Scientist: A tryptophan sits on one of the target's helices, with acidic side chains nearby. What protein is this?

Colleague: A PIN domain nuclease from an Acidobacteriota bacterium, possibly just one domain of it. The structures and all changes in binding come from computation, not experiment.

Scientist: The target's sequence is: MFRLISRRIKLSLDTNVLVYVYDLSAGVKCSRAQELTSELWDLRKGVVSTQVLQELYIALRRRLKIPVSIADASGIVRDYFEWEVVINSRDSIIRAAELEARYKISFWDGLILQAAERAGADLMYSEDLSHGQIYGNVKVLNPFTDS

Our starting antibody Fv is: VH: QVQLPESGPRLVKPSETLSLTCSVSGESITKFMYQWTWIRQHPGKGLEWIGNINNGGIPYYSPSLKTRLTISIDTSKNQFYLRLNSATAADTAVYYCARMSNLSKRLLLFHLAMDVWGQGTTVTVSS VL: DIVMTQSPLSLPVTPGEPASISCRSSQSLQLSESNILLDWYLQKPGQSPQLLIYLVSNRASGVPDRFSGSGSGTYFTLKISRVEAEDVGVYYCMQGRHLPRTFGQGTKVEIK

Backbone model:
């Protein structure tokens, strides 16, 4: 049984949402992130950038309460190669700076948002950006608002 | 190779605390993506999930037992524990520990199945 | 709580013949289109339960290919294409979609 939103919508994920997928100490946020990721995998509508995958790798290796081995962290990142992976370009830097200036967000958040724009993603899930706000062409939702 | 022997008192008096230990051998209890589970089976009845704990120490409890139940983990001893307060005759059962693991080839699929079980220990709550 | 209802509760079989066990859940077990959180366990006489089938249709390690699972949504079936004497025991379905995790009542398979 499909959800209506999941059939047509490309979705980008902020790094922290992906990290929750593997952070077993995060409780409900872990479970919720796993749910979202499983759905995106099924629908083949997930978008990530090389930046997000690099940040995920570092979080798995260095930030989790129980660190993930190099072999397992690499395997996790490799699984995301089946998603749409956006490679940041020179133009990505300029667009990220424009988003930083316009919305008063970090350059790094702007870089994630512009990657979502370039992939044509309709939505991005993020805990840290403003729920319901449109940044450029991308609407941001916090998937943990009921938590 | 992986074994999960259960241990603890086999007779518990009503109102006392039921305490069990699951000793994990053949692997580390801290391995990525495992959860550690307690299941019980009342005499002549089916299986009941009690709760589980992840390697980060976050427990998940059956709502019917939650107010009396503590599940904890000791990574230095490679063990996890069941503590059920205020025992009654209704808690008489065979208690199993089990490992929940992701059997999918893709780490993105987070269904955990109980793929290794202990042999079970019978606990009787009686005066 | 999700109620898991198995049928039949008792299943006498003749070796060599097929057997089928159904399991119905009170709510959908779909996490996503392709991830359906229904597992099957077998408890042979005097033994601990063992995992038989996970995610509806995947056989656990060492499980013979005469065992197969199918279903979606709220209705699931375990089939044994040709029952052998070693297949006796109590079969349980279990849902992992919602907490608390819940088992069916069990189906006792025995040689008649």
């Amino acid at each position: 049984m499909f959800r209506l939103i999941s059939r047509r919508i490309k979705l980008s994920l902020d790094t922290n949402v992906l990290v929750y997928v593997y952070d077993l100490s995060a409780g409900v946020k872990c479970s919720r992130a796993q749910e979202l990721t499983s759905e995106l995998w099924d629908l083949r509508k997930g978008v990530v950038s090389t930046q997000v995958l690099q940040e995920l790798y570092i979080a798995l290796r260095r930030r989790l309460k129980i660190p993930v081995s190099i072999a397992d962290a690499s395997g996790i990142v490799r699984d995301y190669f089946e998603w749409e992976v956006v490679i940041n370009s020179r133009d990505s830097i300029i667009r990220a700076a424009e988003l930083e200036a316009r919305y008063k967000i970090s350059f790094w958040d702007g870089l994630i948002l512009q990657a979502a724009e370039r992939a044509g993603a309709d939505l991005m899930y993020s805990e840290d950006l403003s729920h319901g706000q449109i940044y450029g062409n991308v609407k941001v939702l916090n998937p943990f608002t009921d938590s | 190779q992986v074994q999960l022997p259960e241990s603890g008192p086999r007779l518990v008096k009503p109102s006392e605390t039921l305490s069990l230990t699951c000793s994990v051998s053949g692997e580390s209890i801290t391995k990525f993506m495992y959860q550690w589970t307690w299941i019980r089976q009342h005499p002549g009845k089916g299986l009941e999930w009690i709760g589980n704990i992840n390697n980060g120490g976050i427990p998940y409890y059956s709502p019917s037992l939650k107010t009396r139940l503590t599940i904890s983990i000791d990574t230095s001893k490679n063990q996890f524990y069941l503590r059920l307060n205020s025992a009654t005759a209704a808690d008489t059962a065979v208690y199993y520990c089990a490992r929940m693991s992701n059997l999918s080839k893709r780490l993105l699929l987070f269904h955990l199945a109980m793929d290794v079980w202990g042999q079970g220990t019978t606990v009787t709550v009686s005066s | 709580d999700i109620v898991m209802t198995q049928s039949p509760l008792s299943l006498p079989v003749t070796p060599g013949e097929p057997a089928s066990i159904s399991c119905r859940s009170s709510q959908s077990l779909q996490l996503s289109e392709s991830n359906i959180l229904l597992d099957w366990y077998l408890q042979k006489p005097g033994q601990s339960p063992q995992l038989l089938i996970y995610l509806v249709s995947n056989r656990a390690s060492g499980v013979p290919d005469r065992f197969s699972g199918s279903g979606s949504g709220t209705y699931f079936t375990l089939k044994i294409s040709r029952v052998e004497a070693e297949d006796v025991g109590v079969y349980y379905c279990m849902q992992g979609r919602h907490l608390p995790r819940t088992f069916g009542q069990g189906t006792k398979v025995e040689i008649k």

How does it sit?

Colleague: Numbering runs sequentially along each chain; antibody residues carry VH or VL, and the rest are the target's. VH CDR-H3 lies against that tryptophan, W41, and neighbouring helical residues. CDR-H1 and CDR-H2 reach the loops holding L24 and I66, while VL CDR-L1 meets E35, S38 and D42.

Scientist: What does VH L107D do, in CDR-H3?

Colleague: It brings a large predicted loss. The leucine rests on I76 and hydrogen-bonds through its backbone to D79; with aspartate, no reliable binding pose emerges. A negative charge probably suits neither greasy I76 nor acidic D79. The starting design remains the baseline.

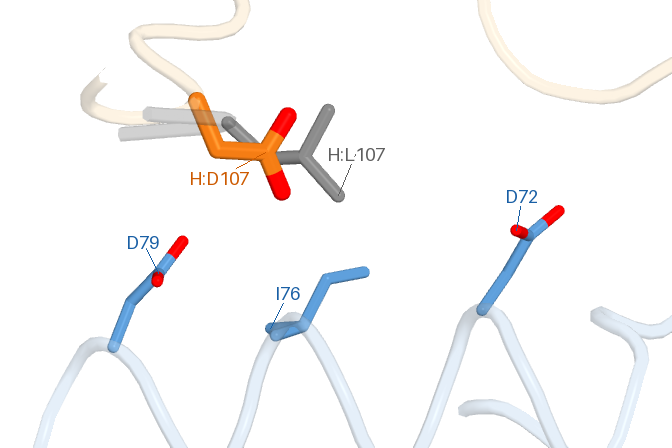
VH L107D near D72, I76 and D79, with the old side chain gray, the new one orange and target residues blue. Here and below, any dashes link polar atoms that lie close in one sampled model; the discussion ignores those that don't recur across predictions.

Scientist: And next door, VH L108R?

Colleague: Predicted binding holds level, so leucine stays. It touches W41, D79 and Y80, whereas arginine keeps W41 and forms a salt bridge with E82. Meanwhile VH R106 leaves W41 and VH L107 loses its bond to D79, which may cancel any benefit.

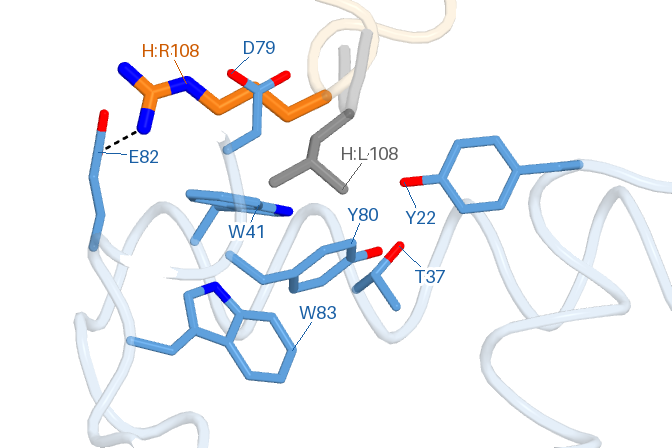
VH L108R with W41, D79, Y80 and E82.

Scientist: What about VH G56Q, in CDR-H2?

Colleague: That gives a predicted gain and becomes the baseline. Glycine offers only a backbone hydrogen bond to K65. Glutamine bonds to the backbone of both K65 and I66 and lies against I66. Its long polar side chain seems to suit this loop, even though VH N54 loses its bond to L24 and VH N55 leaves I66.

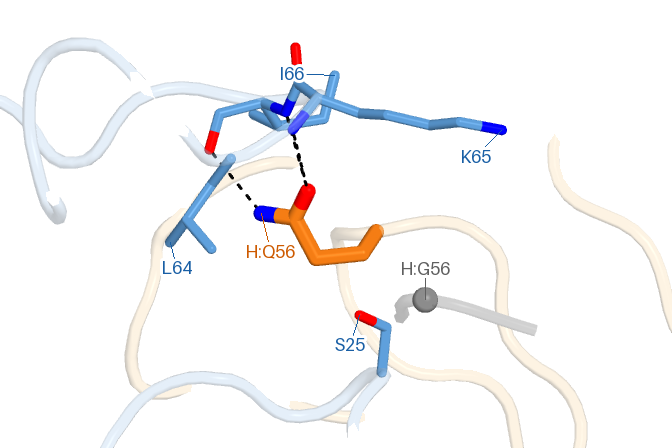
VH G56Q beside K65 and I66.

Scientist: Over in CDR-L1, how does VL S32Y fare?

Colleague: It shows a predicted loss and is dropped. In this baseline, serine hydrogen-bonds to S38 and D42. Tyrosine trades those bonds for one to the E35 backbone, and lies along E35, S38 and E39. The ring is probably too long to place its hydroxyl where serine does.

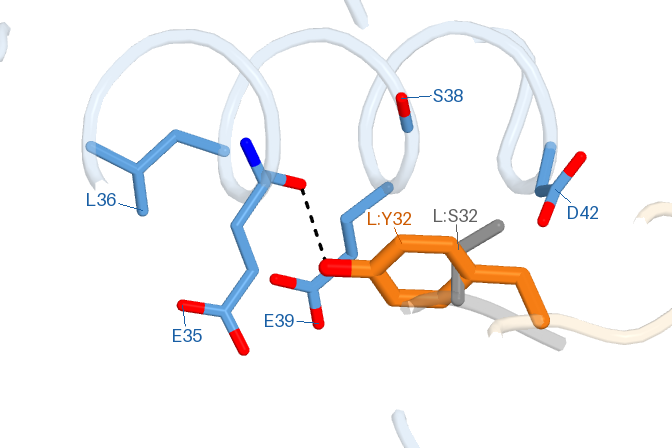
VL S32Y with E35, S38, E39 and D42.

Scientist: Does VH L108R behave differently with VH Q56 present?

Colleague: Again there is no real predicted change, and it is not kept. Here leucine only grazes Y22 and W41. Arginine settles against W41 without the E82 salt bridge, while nearby contacts come and go.

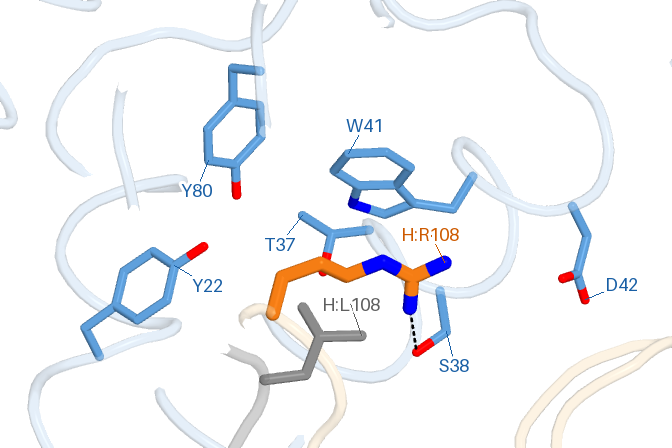
VH L108R with Y22, W41 and D42.

Scientist: What happens with VH L109I, also in CDR-H3?

Colleague: The prediction is essentially unchanged, as is the baseline. Leucine touches Y22 and L24, while isoleucine makes no lasting contact, which suggests that this packing contributes little.

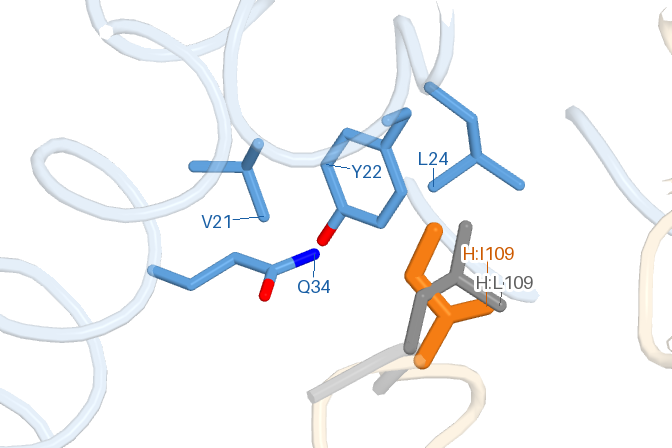
VH L109I near Y22 and L24.

Scientist: And VL S32R?

Colleague: A predicted loss, so we keep serine. Like tyrosine, arginine bonds to the E35 backbone and gives up the bonds to S38 and D42. VL N35 also loses its bond to S38, and VL R97 its salt bridge with E35. Even beside acids, a positive charge apparently cannot make up for the extra bulk.

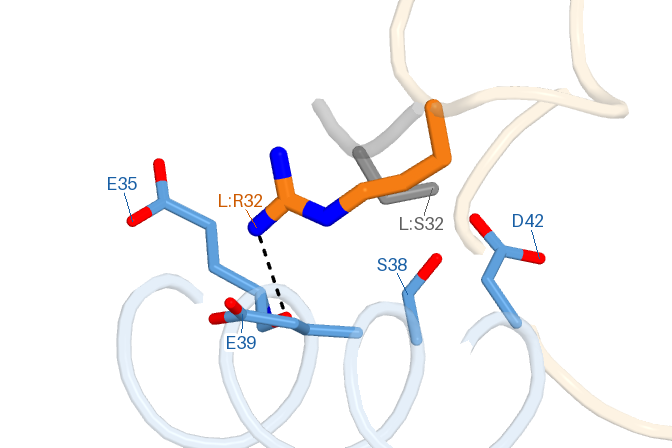
VL S32R with E35, S38, E39 and D42.

Scientist: In CDR-H1, what comes of VH F32W?

Colleague: The round ends in a predicted loss, and phenylalanine stays. Both rings sit against Y22, V68 and I76, but with tryptophan the bonds from VH L107 to D79 and from VL S32 to S38 disappear. The larger ring may nudge the antibody out of position.

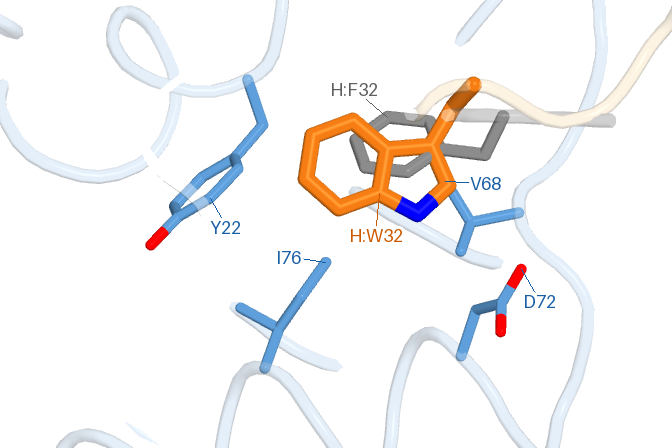
VH F32W among Y22, V68 and I76.

Scientist: How about VH L108E?

Colleague: The predicted loss is large, and the mutation is discarded. Leucine's light touch on Y22 and W41 gives way to no stable contact, and VH L107 and VH F110 come away from G75 and S38. Since arginine is tolerated, the likely trouble is negative charge near an acidic surface.

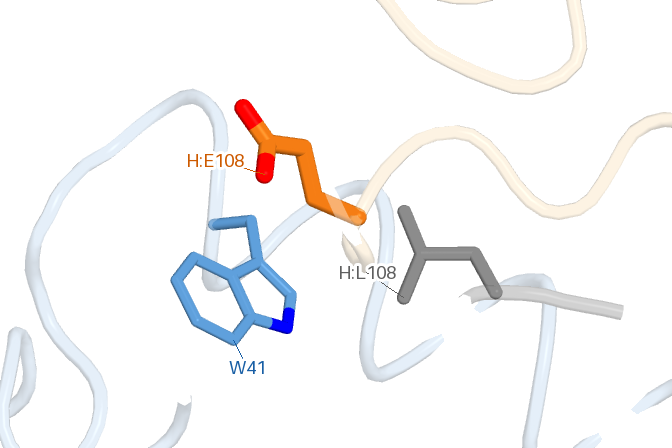
VH L108E near W41, with the old binder laid onto the new pose.

Scientist: Back in CDR-L1, what does VL S34N change?

Colleague: It is neutral in the prediction, so the baseline stands. Serine bonds to D42 through both backbone and side chain. Asparagine does the same and adds some packing, so either small polar residue seems to serve.

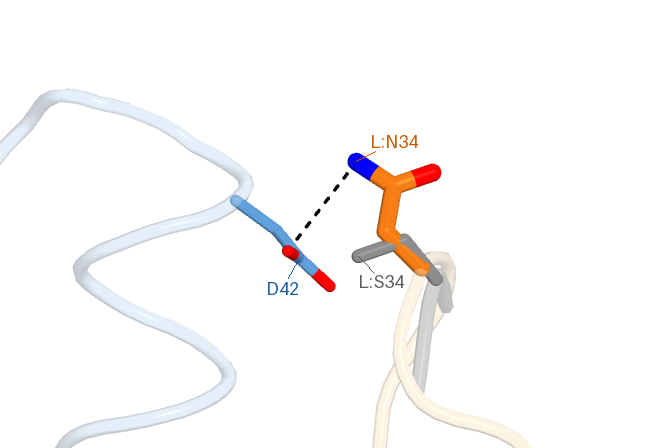
VL S34N beside D42.

Scientist: And VH F110I, in CDR-H3?

Colleague: A predicted gain makes it the new baseline. Phenylalanine touches Q34 and S38, isoleucine only Q34, so the local contacts don't explain it. Elsewhere, VH N54 regains its bond to the L24 backbone and VH R106 no longer sits close to the like-charged R44. Perhaps the smaller side chain lets the loops settle.

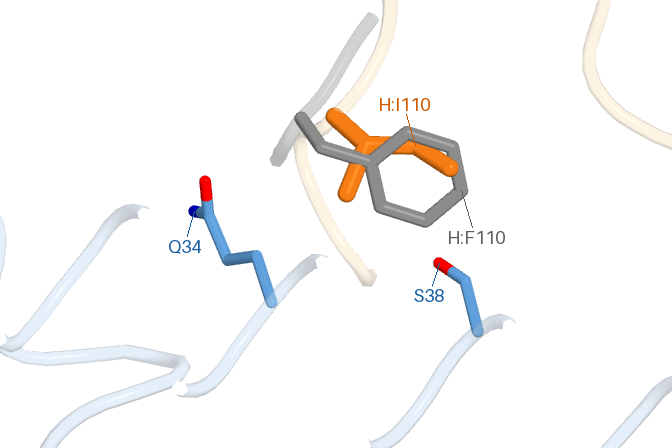
VH F110I with Q34 and S38.

Scientist: What does VH L107Y do?

Colleague: It yields a predicted gain and joins the baseline. Leucine by now rests on D72, G75 and I76, with its backbone bonded to D79. Tyrosine preserves all that and adds a hydrogen bond to D72, while VH L108 picks up Q34. The ring plausibly covers the helix as its hydroxyl reaches the acid.

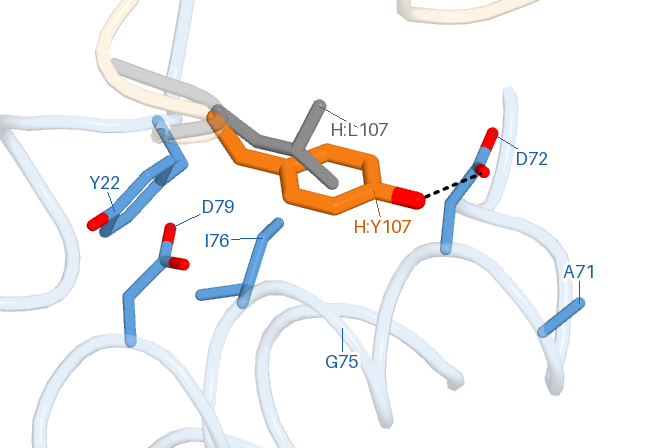
VH L107Y with D72, G75, I76 and D79.

Scientist: Then VH Y34T, in CDR-H1?

Colleague: We see a large predicted loss, so tyrosine is retained. It has no consistent target contact, and threonine merely brushes L24. Other contacts shift, with VH R106 leaving D79 and VH L108 leaving Q34 and S38. The tyrosine may support the loops from within, but that is an inference.

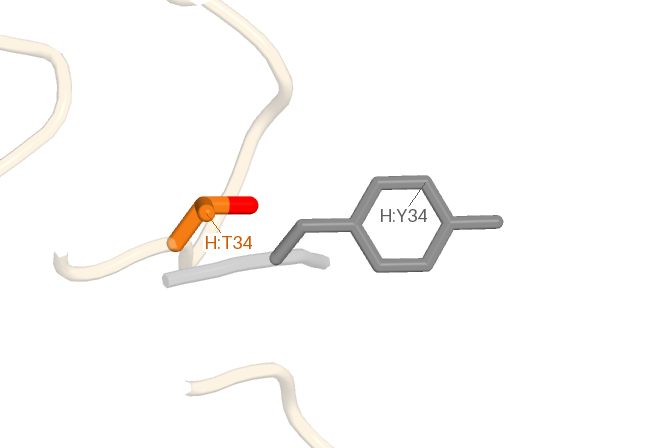
VH Y34T, with no target residue close enough to draw.

Scientist: And VH N54V, in CDR-H2?

Colleague: It too is set aside, after a large predicted loss. Valine still touches L24, but its side chain cannot make asparagine's hydrogen bond to that backbone. VH Q56 also loses its hold on I66. Since an earlier baseline manages without the L24 bond, disturbance of the wider loop probably matters as well.

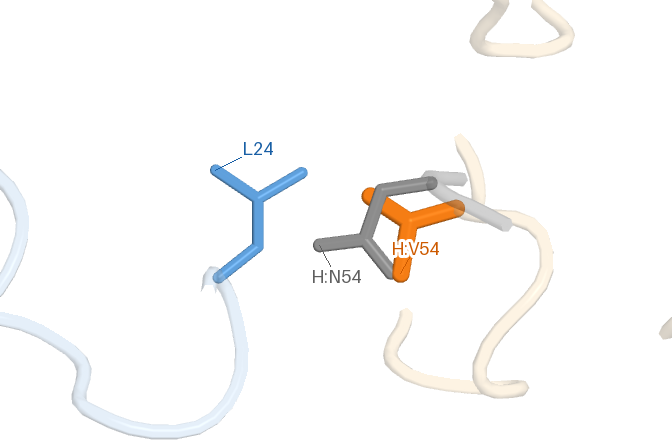
VH N54V beside L24.

Scientist: Which design comes out best overall?

Colleague: The one combining VH G56Q, VH F110I and VH L107Y, with a large predicted gain over the start and a confidently modelled interface. Its sequence is: VH: QVQLPESGPRLVKPSETLSLTCSVSGESITKFMYQWTWIRQHPGKGLEWIGNINNQGIPYYSPSLKTRLTISIDTSKNQFYLRLNSATAADTAVYYCARMSNLSKRYLLIHLAMDVWGQGTTVTVSS VL: DIVMTQSPLSLPVTPGEPASISCRSSQSLQLSESNILLDWYLQKPGQSPQLLIYLVSNRASGVPDRFSGSGSGTYFTLKISRVEAEDVGVYYCMQGRHLPRTFGQGTKVEIK

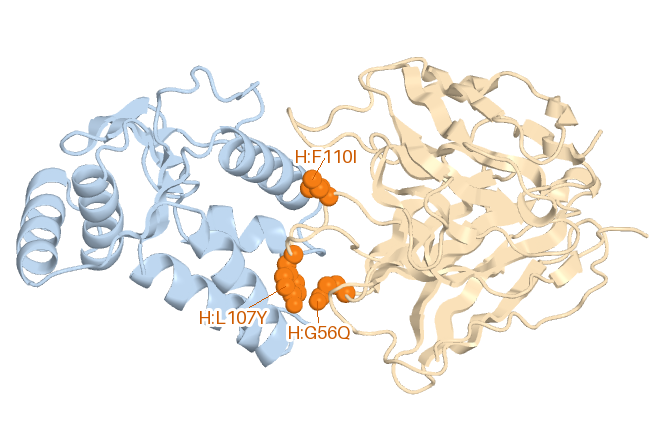
The final complex, with the target pale blue, the binder pale orange and side chains that differ from the start as orange spheres.

Scientist: So what does this target want from a binder?

Colleague: The predictions favor tyrosine at VH 107, covering I76 and bonding to D72, and isoleucine over phenylalanine at VH 110. The target's loops suit amides that bond to their backbone, VH N54 at L24 and VH Q56 at K65 and I66. VH F32 fits the patch of Y22, V68 and I76, while small polar residues at VL 32 and VL 34 serve D42. VH R106 and VL R97 pair with E82 and E35 in the model, though neither is varied.

The predictions argue against acids at VH 107 or VH 108, extra bulk at VH 32 or VL 32, and valine at VH 54. They also favor keeping VH Y34, even though it makes no lasting contact with the target.